# Shaping a minibinder against sigma-70

The target is sigma-70 from Butyrivibrio, or possibly one domain of it. Sigma factors are the subunits that direct bacterial RNA polymerase to promoters.

Target sequence: MEYLEDKDIIELFIARDERAITETIRKYNSRLHGRVMYILNNIEDAEECLQDTYFTLWEKVAEEKPGHLENYIFTIAKFIACNKLRKRLAKKRYVPLTVIGEDYPSSSDVFSEISSYELEKYILDFIKMQKNEVQMIIYLDYEKKLSLHEIADVMGETEGAVKMKLYRFRKKLKQYLINEGFV

The starting binder, 68 residues long: DDDDDDEEEFRKALKELEKALKEFLKNGPDDEELFQKLRKMNREIAVKHPSKSEILYKYLIIAFVRKR

The predicted pose of the binder on its target:
Amino acid sequence: MEYLEDKDIIELFIARDERAITETIRKYNSRLHGRVMYILNNIEDAEECLQDTYFTLWEKVAEEKPGHLENYIFTIAKFIACNKLRKRLAKKRYVPLTVIGEDYPSSSDVFSEISSYELEKYILDFIKMQKNEVQMIIYLDYEKKLSLHEIADVMGETEGAVKMKLYRFRKKLKQYLINEGFV
Amino acid sequence: DDDDDDEEEFRKALKELEKALKEFLKNGPDDEELFQKLRKMNREIAVKHPSKSEILYKYLIIAFVRKR
């Protein structure tokens, strides 16, 4: 199977030739679909993400002329997929206590006075206060149960950076819950 | 029998997609609601009929290149 080189595909985009999209799909769709399905684990959302990706390429490549088309395509697809995950988190009413991690200090008096629904709501509110990248890391860890390696790959960060962000988040969450009277 | 029903279901869905595409092309490329309707119809068919992806991409590309 012979595919066009990326530089030739970029020339098709610059020429506003519809073959640009056809050749991109031919070359990258199987890998993109697999990557997006790994992140989203929902076939309808994955198909929408792929449509968004290809339409974005049609609108942007001719103007931006990326130096590395493959990296550009996969970065856009990951960005769109991660935004869909963030929207899923925004719709949740509660999150399980496992988001806190094992380091959460237990106070039987506080927990006995407040329902688990109330505690989960405060945790979700705190997650929504964090920077978008932190919210995404929490969602990938909690909802998708991705490993540190997998999260780092999706975020384009090192495993160490992801681990530190999770650690800092859990410390801040502990302090937030203390301040709100849960510990 | 299941294969025959699947092929007929696809052809009926494809006819509806073609009607929507003709409407989009006739009414001009700035109809955002119709554009999103076309995309949604295309995705729903693709999920139900994964072996038909090549045909569905052809319809999608026509909409993409004509969209303002």

The site is helical. It includes the target's nonpolar I21, I25 and I43, aromatic Y54, F55 and W58, polar T22 and Q51, and acidic E18, E44, E47, E48 and D52.

Every structure here is computed, and every effect on binding comes from a model's assessment of the interface, not from measurement. Each trial modifies the incumbent, the leading design at that moment, and is compared with it.

## Trial 1: R43Q

What does R43Q do in the binder's helix 2? Predicted affinity decreases sharply. Arginine lies along the target's E47, E48 and Q51, hydrogen-bonding to Q51, whereas the variant cannot be placed reliably. Glutamine probably lacks the reach and positive charge that suit this acidic patch.

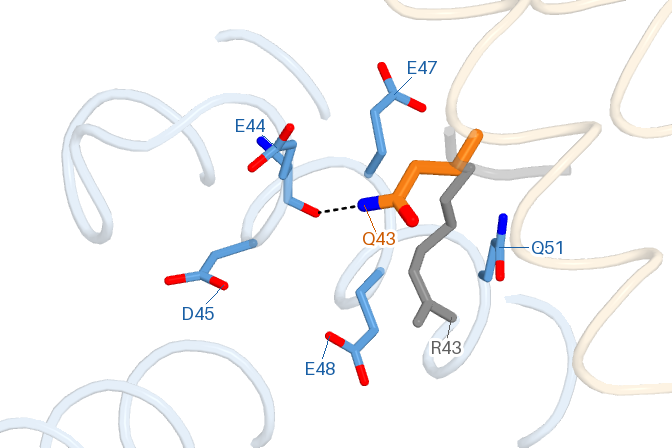
R43Q near the target's E47, E48 and Q51, with the old side chain gray, the new one orange and target residues blue. Here and below, any dashes link polar atoms that lie close in one sampled model; the text goes by what most predictions agree on, which may be fewer bonds.

## Trial 2: R39K and F64I

What follows from R39K in helix 2 with F64I in helix 3? The pair is predicted to stabilize the complex and becomes the incumbent. Lysine keeps the salt bridge to the target's D52 and the hydrogen bond from the binder's backbone to Q51, but loses arginine's side-chain bond to Q51. Isoleucine retains the target's I21, Y54 and F55, gives up Q51, and trades a backbone hydrogen bond to W58 for packing against it. A compact side chain may fit better among these rings, but neither substitution can be credited alone.

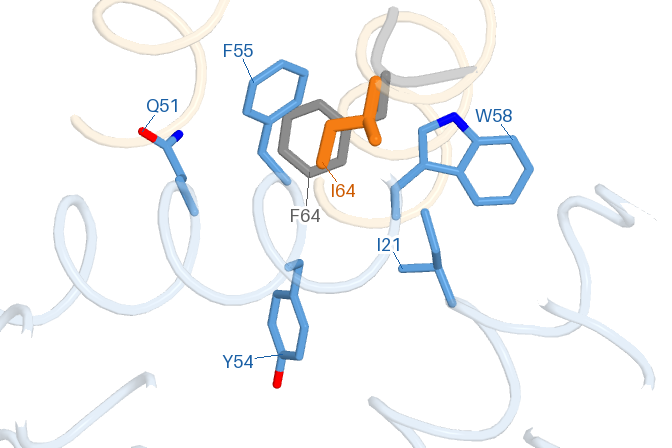
F64I among the target's I21, Y54, F55 and W58.

## Trial 3: I64Y

How does the binder respond to I64Y? A large decrease in affinity is predicted. Isoleucine nestles among the target's I21, Y54, F55 and W58, while tyrosine yields no trustworthy arrangement. Its length and hydroxyl may suit this hydrophobic cluster poorly.

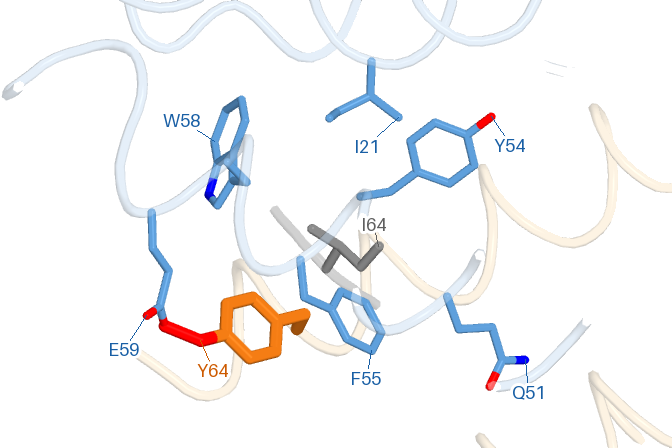
I64Y with the target's I21, Y54, F55, W58 and E59.

## Trial 4: I61Q

What about I61Q, also in helix 3? It is predicted to destabilize the complex greatly. Isoleucine covers the target's I21, T22 and I25. Glutamine keeps I21, reaches E18 and hydrogen-bonds to T22, but leaves I25. The new bond apparently cannot repay the lost nonpolar packing.

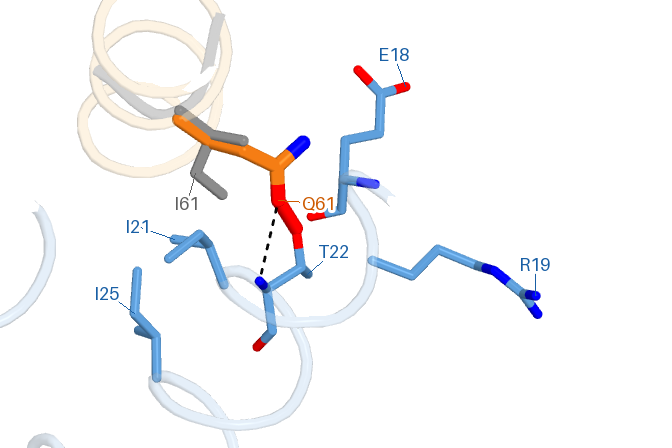
I61Q beside the target's E18, I21, T22 and I25.

## Trial 5: R43N

Where does R43N lead? Predicted affinity decreases steeply. Arginine's contacts with the target's E47, E48 and Q51 give way to an uncertain binding mode. Like glutamine, asparagine is neutral and shorter, which again points to charge or reach.

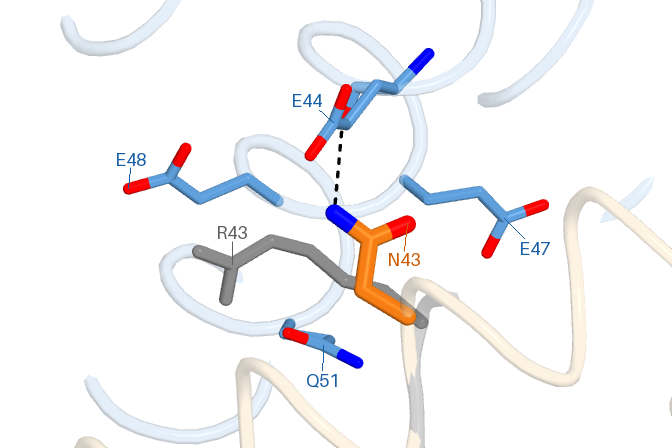
R43N facing the target's E47, E48 and Q51.

## Trial 6: V65I

What comes of V65I, late in helix 3? Predicted affinity decreases. Both side chains touch the target's E18 and W58, so the contacts do not explain the difference. Space for the extra carbon may be limited.

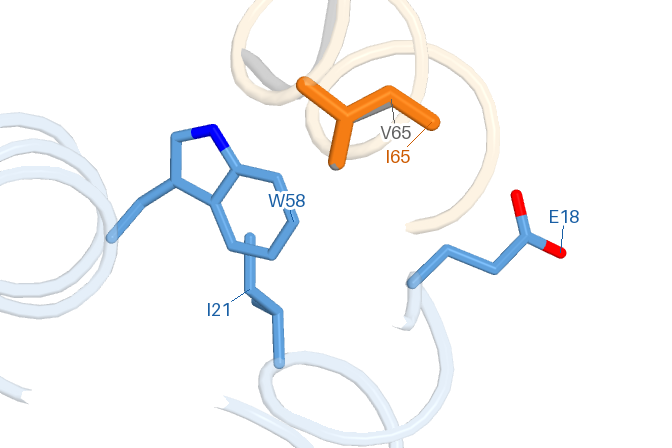
V65I next to the target's E18, I21 and W58.

## Trial 7: K39R and I61Q

How do K39R and I61Q behave together? They are predicted to destabilize the complex. Arginine keeps the salt bridge to the target's D52 and restores the side-chain hydrogen bond to Q51. Glutamine bonds to the side chain and backbone of the target's T22 but again abandons I25. The loss is milder than with I61Q alone, so arginine may partly compensate.

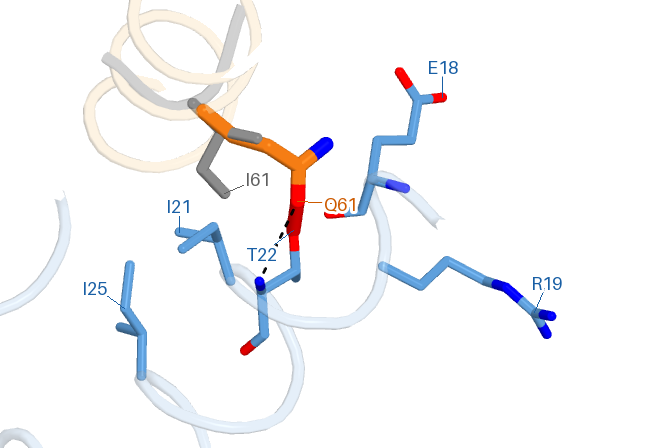
I61Q with the target's E18, I21, T22 and I25.

## Trial 8: E44F and L60G

What happens with E44F in helix 2 and L60G in helix 3? Predicted affinity decreases greatly, and the binder's placement becomes unreliable. Phenylalanine removes a negative charge near the target's own E44, which might seem helpful. Glycine, however, removes the leucine resting against the target's Q51 and tends to loosen helices. Either substitution could be responsible.

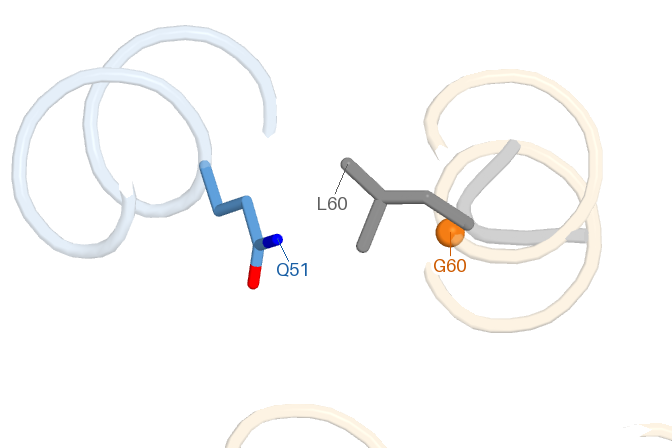
L60G opposite the target's Q51.

## Trial 9: Y57N

What is the effect of Y57N in helix 3? Predicted affinity increases, and this variant takes over as the incumbent. Tyrosine touches the target's I25 and N29, hydrogen-bonding to N29, while asparagine keeps only I25. Meanwhile the binder's I61 gains contact with the target's E18. Perhaps a small polar side chain lets the helix settle better, outweighing the lost bond.

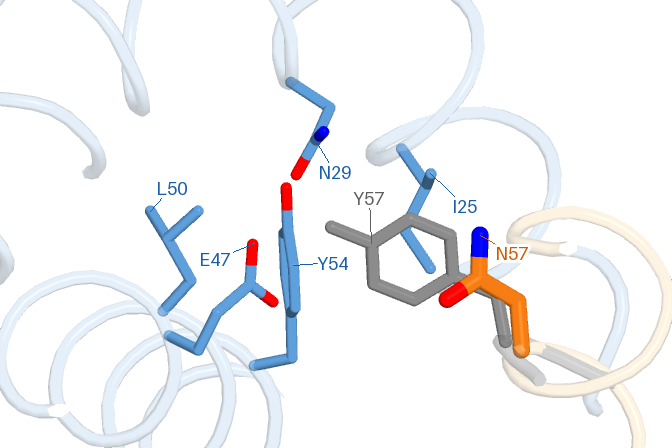
Y57N near the target's I25, N29 and Y54.

## Trial 10: L60Q and I64L

How does helix 3 take L60Q with I64L? Strong destabilization of the complex is predicted, with no dependable docking. Glutamine puts a polar group where leucine meets the target's Q51. At position 64, leucine branches differently from the isoleucine lodged among the target's I21, Y54, F55 and W58. Polarity, shape or both may matter.

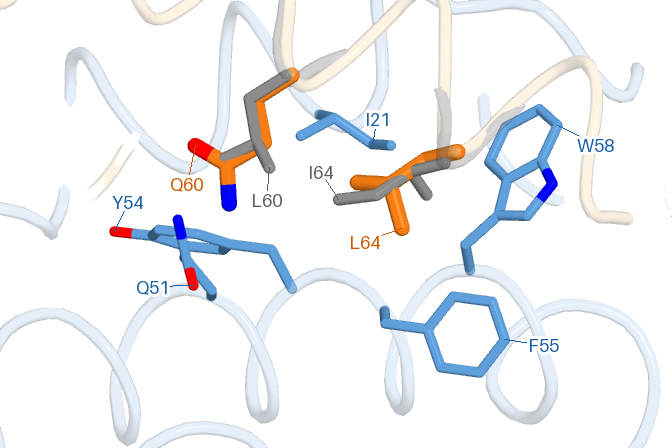
I64L and L60Q, overlaid on the earlier design's pose, with the target's I21, Q51, Y54, F55 and W58.

## Trial 11: K39H and N42F

What do K39H and N42F bring to helix 2? They are predicted to destabilize the complex severely, leaving its geometry uncertain. Histidine, shorter and mostly neutral, is unlikely to replace lysine's salt bridge to the target's D52. Phenylalanine adds bulk where asparagine only grazes the target's Q51. Their effects cannot be separated.

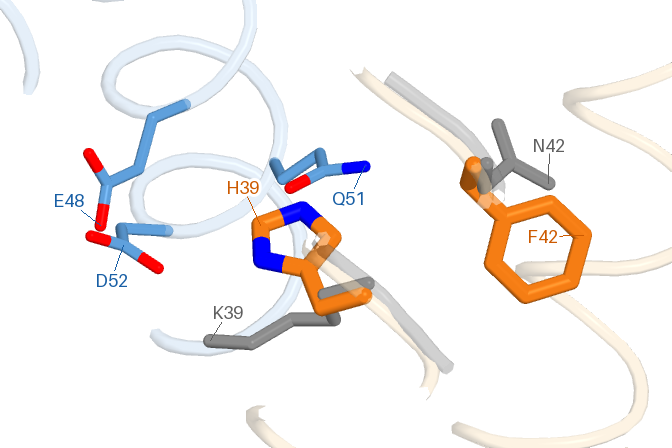
K39H and N42F, superposed on the earlier design's pose, by the target's E48, Q51 and D52.

## Trial 12: V65I

What does V65I do now that the binder carries N57? Predicted affinity decreases, this time by a wide margin. Position 65 still meets the target's E18 and W58, but the binder's I61 loses E18. The larger side chain may nudge its neighbor away.

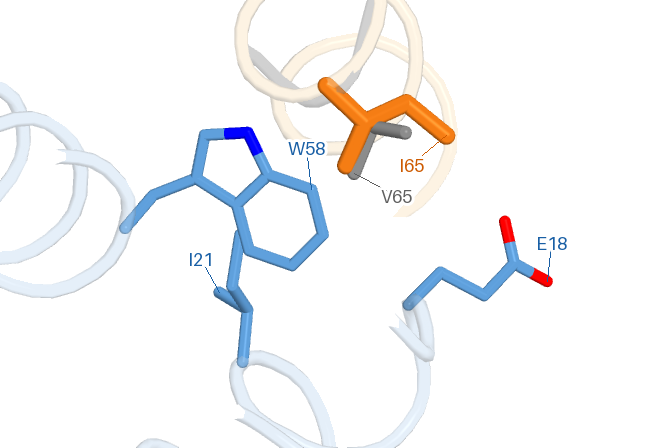
V65I alongside the target's E18, I21 and W58.

## Trial 13: N57L

How does N57L compare? The substitution is predicted to destabilize the complex substantially. Leucine touches the target's I25, as asparagine does, but the binder's I61 again loses the target's E18. Since tyrosine also trails asparagine here, a small polar residue may seat the helix better than a greasier one.

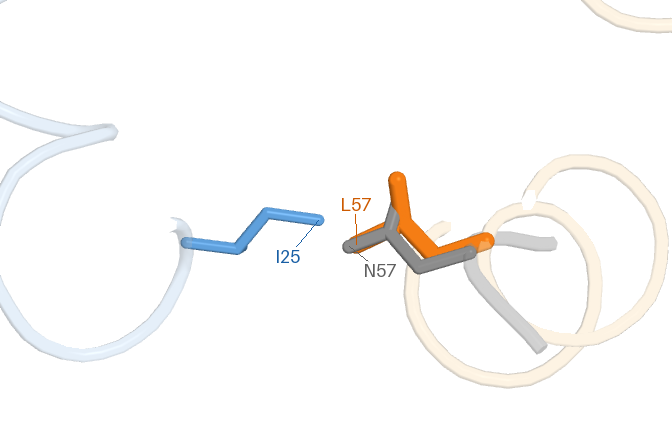
N57L against the target's I25.

## Trial 14: I64Y

What does I64Y do to the current incumbent? Predicted affinity decreases heavily. Tyrosine keeps the target's F55 and W58 and hydrogen-bonds to E59, but leaves I21 and Y54. The binder shifts, making new contacts along helix 2, while its K39 stops packing against the target's Q51, its R43 loses a salt bridge to E48, and its I61 loses E18. Tyrosine seems to fit only by displacing the interface.

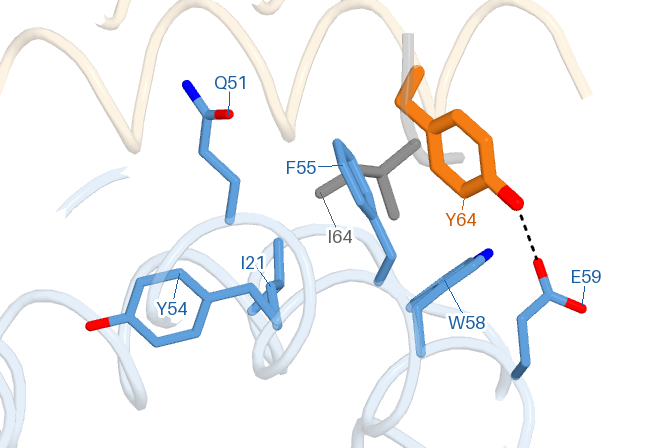
I64Y amid the target's I21, Y54, F55, W58 and E59.

## Trial 15: R43N

And R43N in this background? The predicted result is a large destabilization of the complex. Arginine touches the target's E47, forms a salt bridge with E48 and hydrogen-bonds to Q51. Asparagine manages only a hydrogen bond to the backbone of the target's E44, presumably too little in exchange.

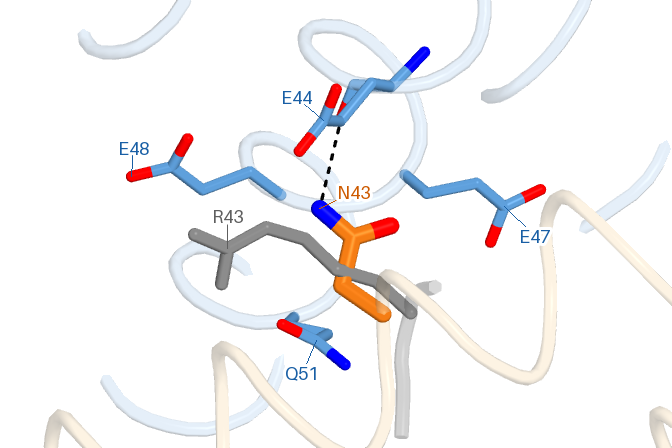
R43N with the target's E44, E47, E48 and Q51.

## Trial 16: N57L and K58I

What results from combining N57L with K58I in helix 3? Predicted affinity decreases drastically, and no convincing placement emerges. Leucine replaces the asparagine beside the target's I25, while the binder's K58 has no consistent target partner to lose. N57L alone is already costly, so little can be concluded about K58I.

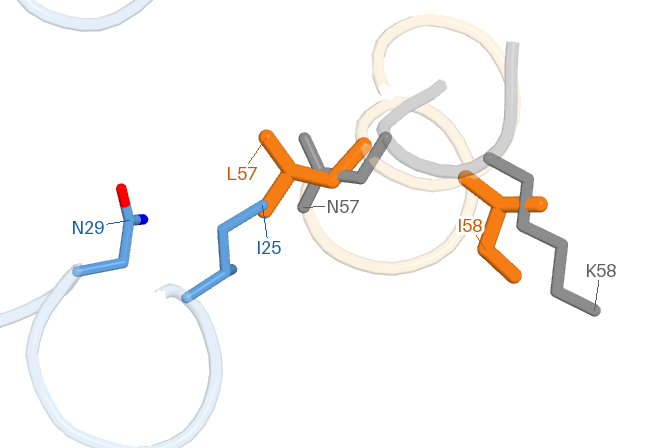
N57L and K58I near the target's I25 and N29.

## Trial 17: I61Q and V65I

What if I61Q and V65I come together? The complex is predicted to be greatly destabilized, and its structure is uncertain. The incumbent's I61 and V65 together cover the target's E18, I21, T22, I25 and W58. Each substitution is unfavorable alone, so both probably disturb this packing.

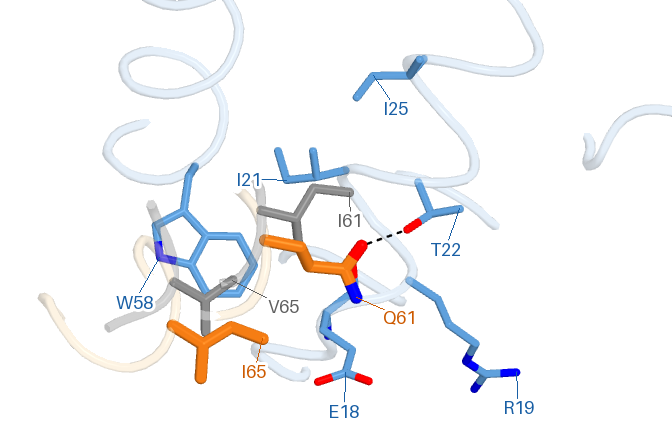
I61Q and V65I facing the target's E18, I21, T22, I25 and W58.

## Trial 18: K39R and I64Y

How does K39R combine with I64Y? Predicted affinity decreases. Tyrosine again trades the target's I21 and Y54 for a hydrogen bond to E59, and the binder shifts. Arginine keeps the target's D52 and bonds to Q51 and the backbone of E48. The binder's N57 gains hydrogen bonds to the target's E47 and Q51, but its R43 loses packing against E47 and E48 and its bond to Q51. The decrease is smaller than with I64Y alone, suggesting that arginine again cushions the loss.

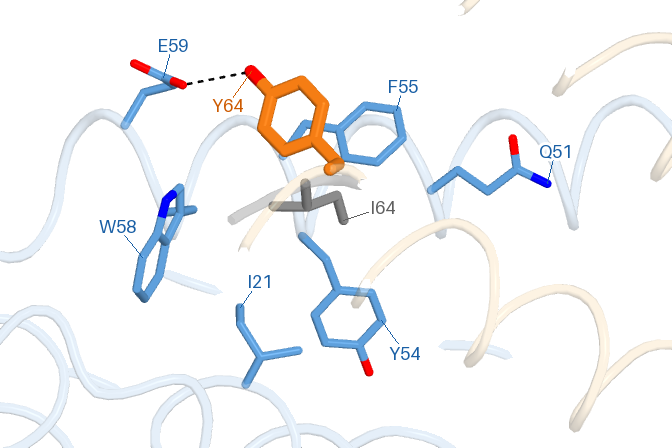
I64Y beside the target's Y54, F55, W58 and E59.

## The resulting design

The best design comes from trial 9 and carries R39K, Y57N and F64I. Its interface is modelled with confidence, and its predicted affinity is far higher than the starting binder's.

Final sequence: DDDDDDEEEFRKALKELEKALKEFLKNGPDDEELFQKLKKMNREIAVKHPSKSEILNKYLIIAIVRKR

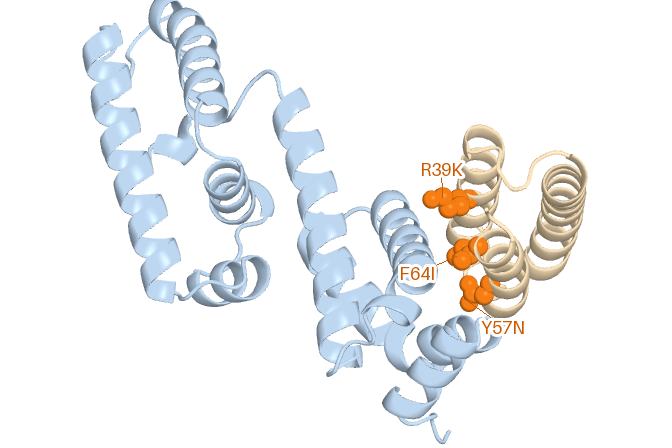
The final complex, with the target pale blue, the binder pale orange and the side chains that differ from the start as orange spheres.

## What does this target want?

On the binder's helix 2, the predictions favor long, positive side chains: arginine at 43 for the target's E47, E48 and Q51, and lysine or arginine at 39 for Q51 and D52. Neutral amides at 43 fare badly.

On helix 3, they favor compact hydrophobic residues: isoleucine at 61 over the target's I21, T22 and I25, isoleucine at 64 among I21, Y54, F55 and W58, and valine at 65 against E18 and W58. Position 57 does better with small, polar asparagine than with tyrosine or leucine. The binder's L60 seems worth keeping, though it is never changed alone. Its F35 and K67, against the target's F55, and its V47, against the target's I43, remain untested.

The predictions disfavor glutamine at 61, tyrosine at 64 and isoleucine at 65. On this surface, a new hydrogen bond is not expected to make up for lost hydrophobic fit.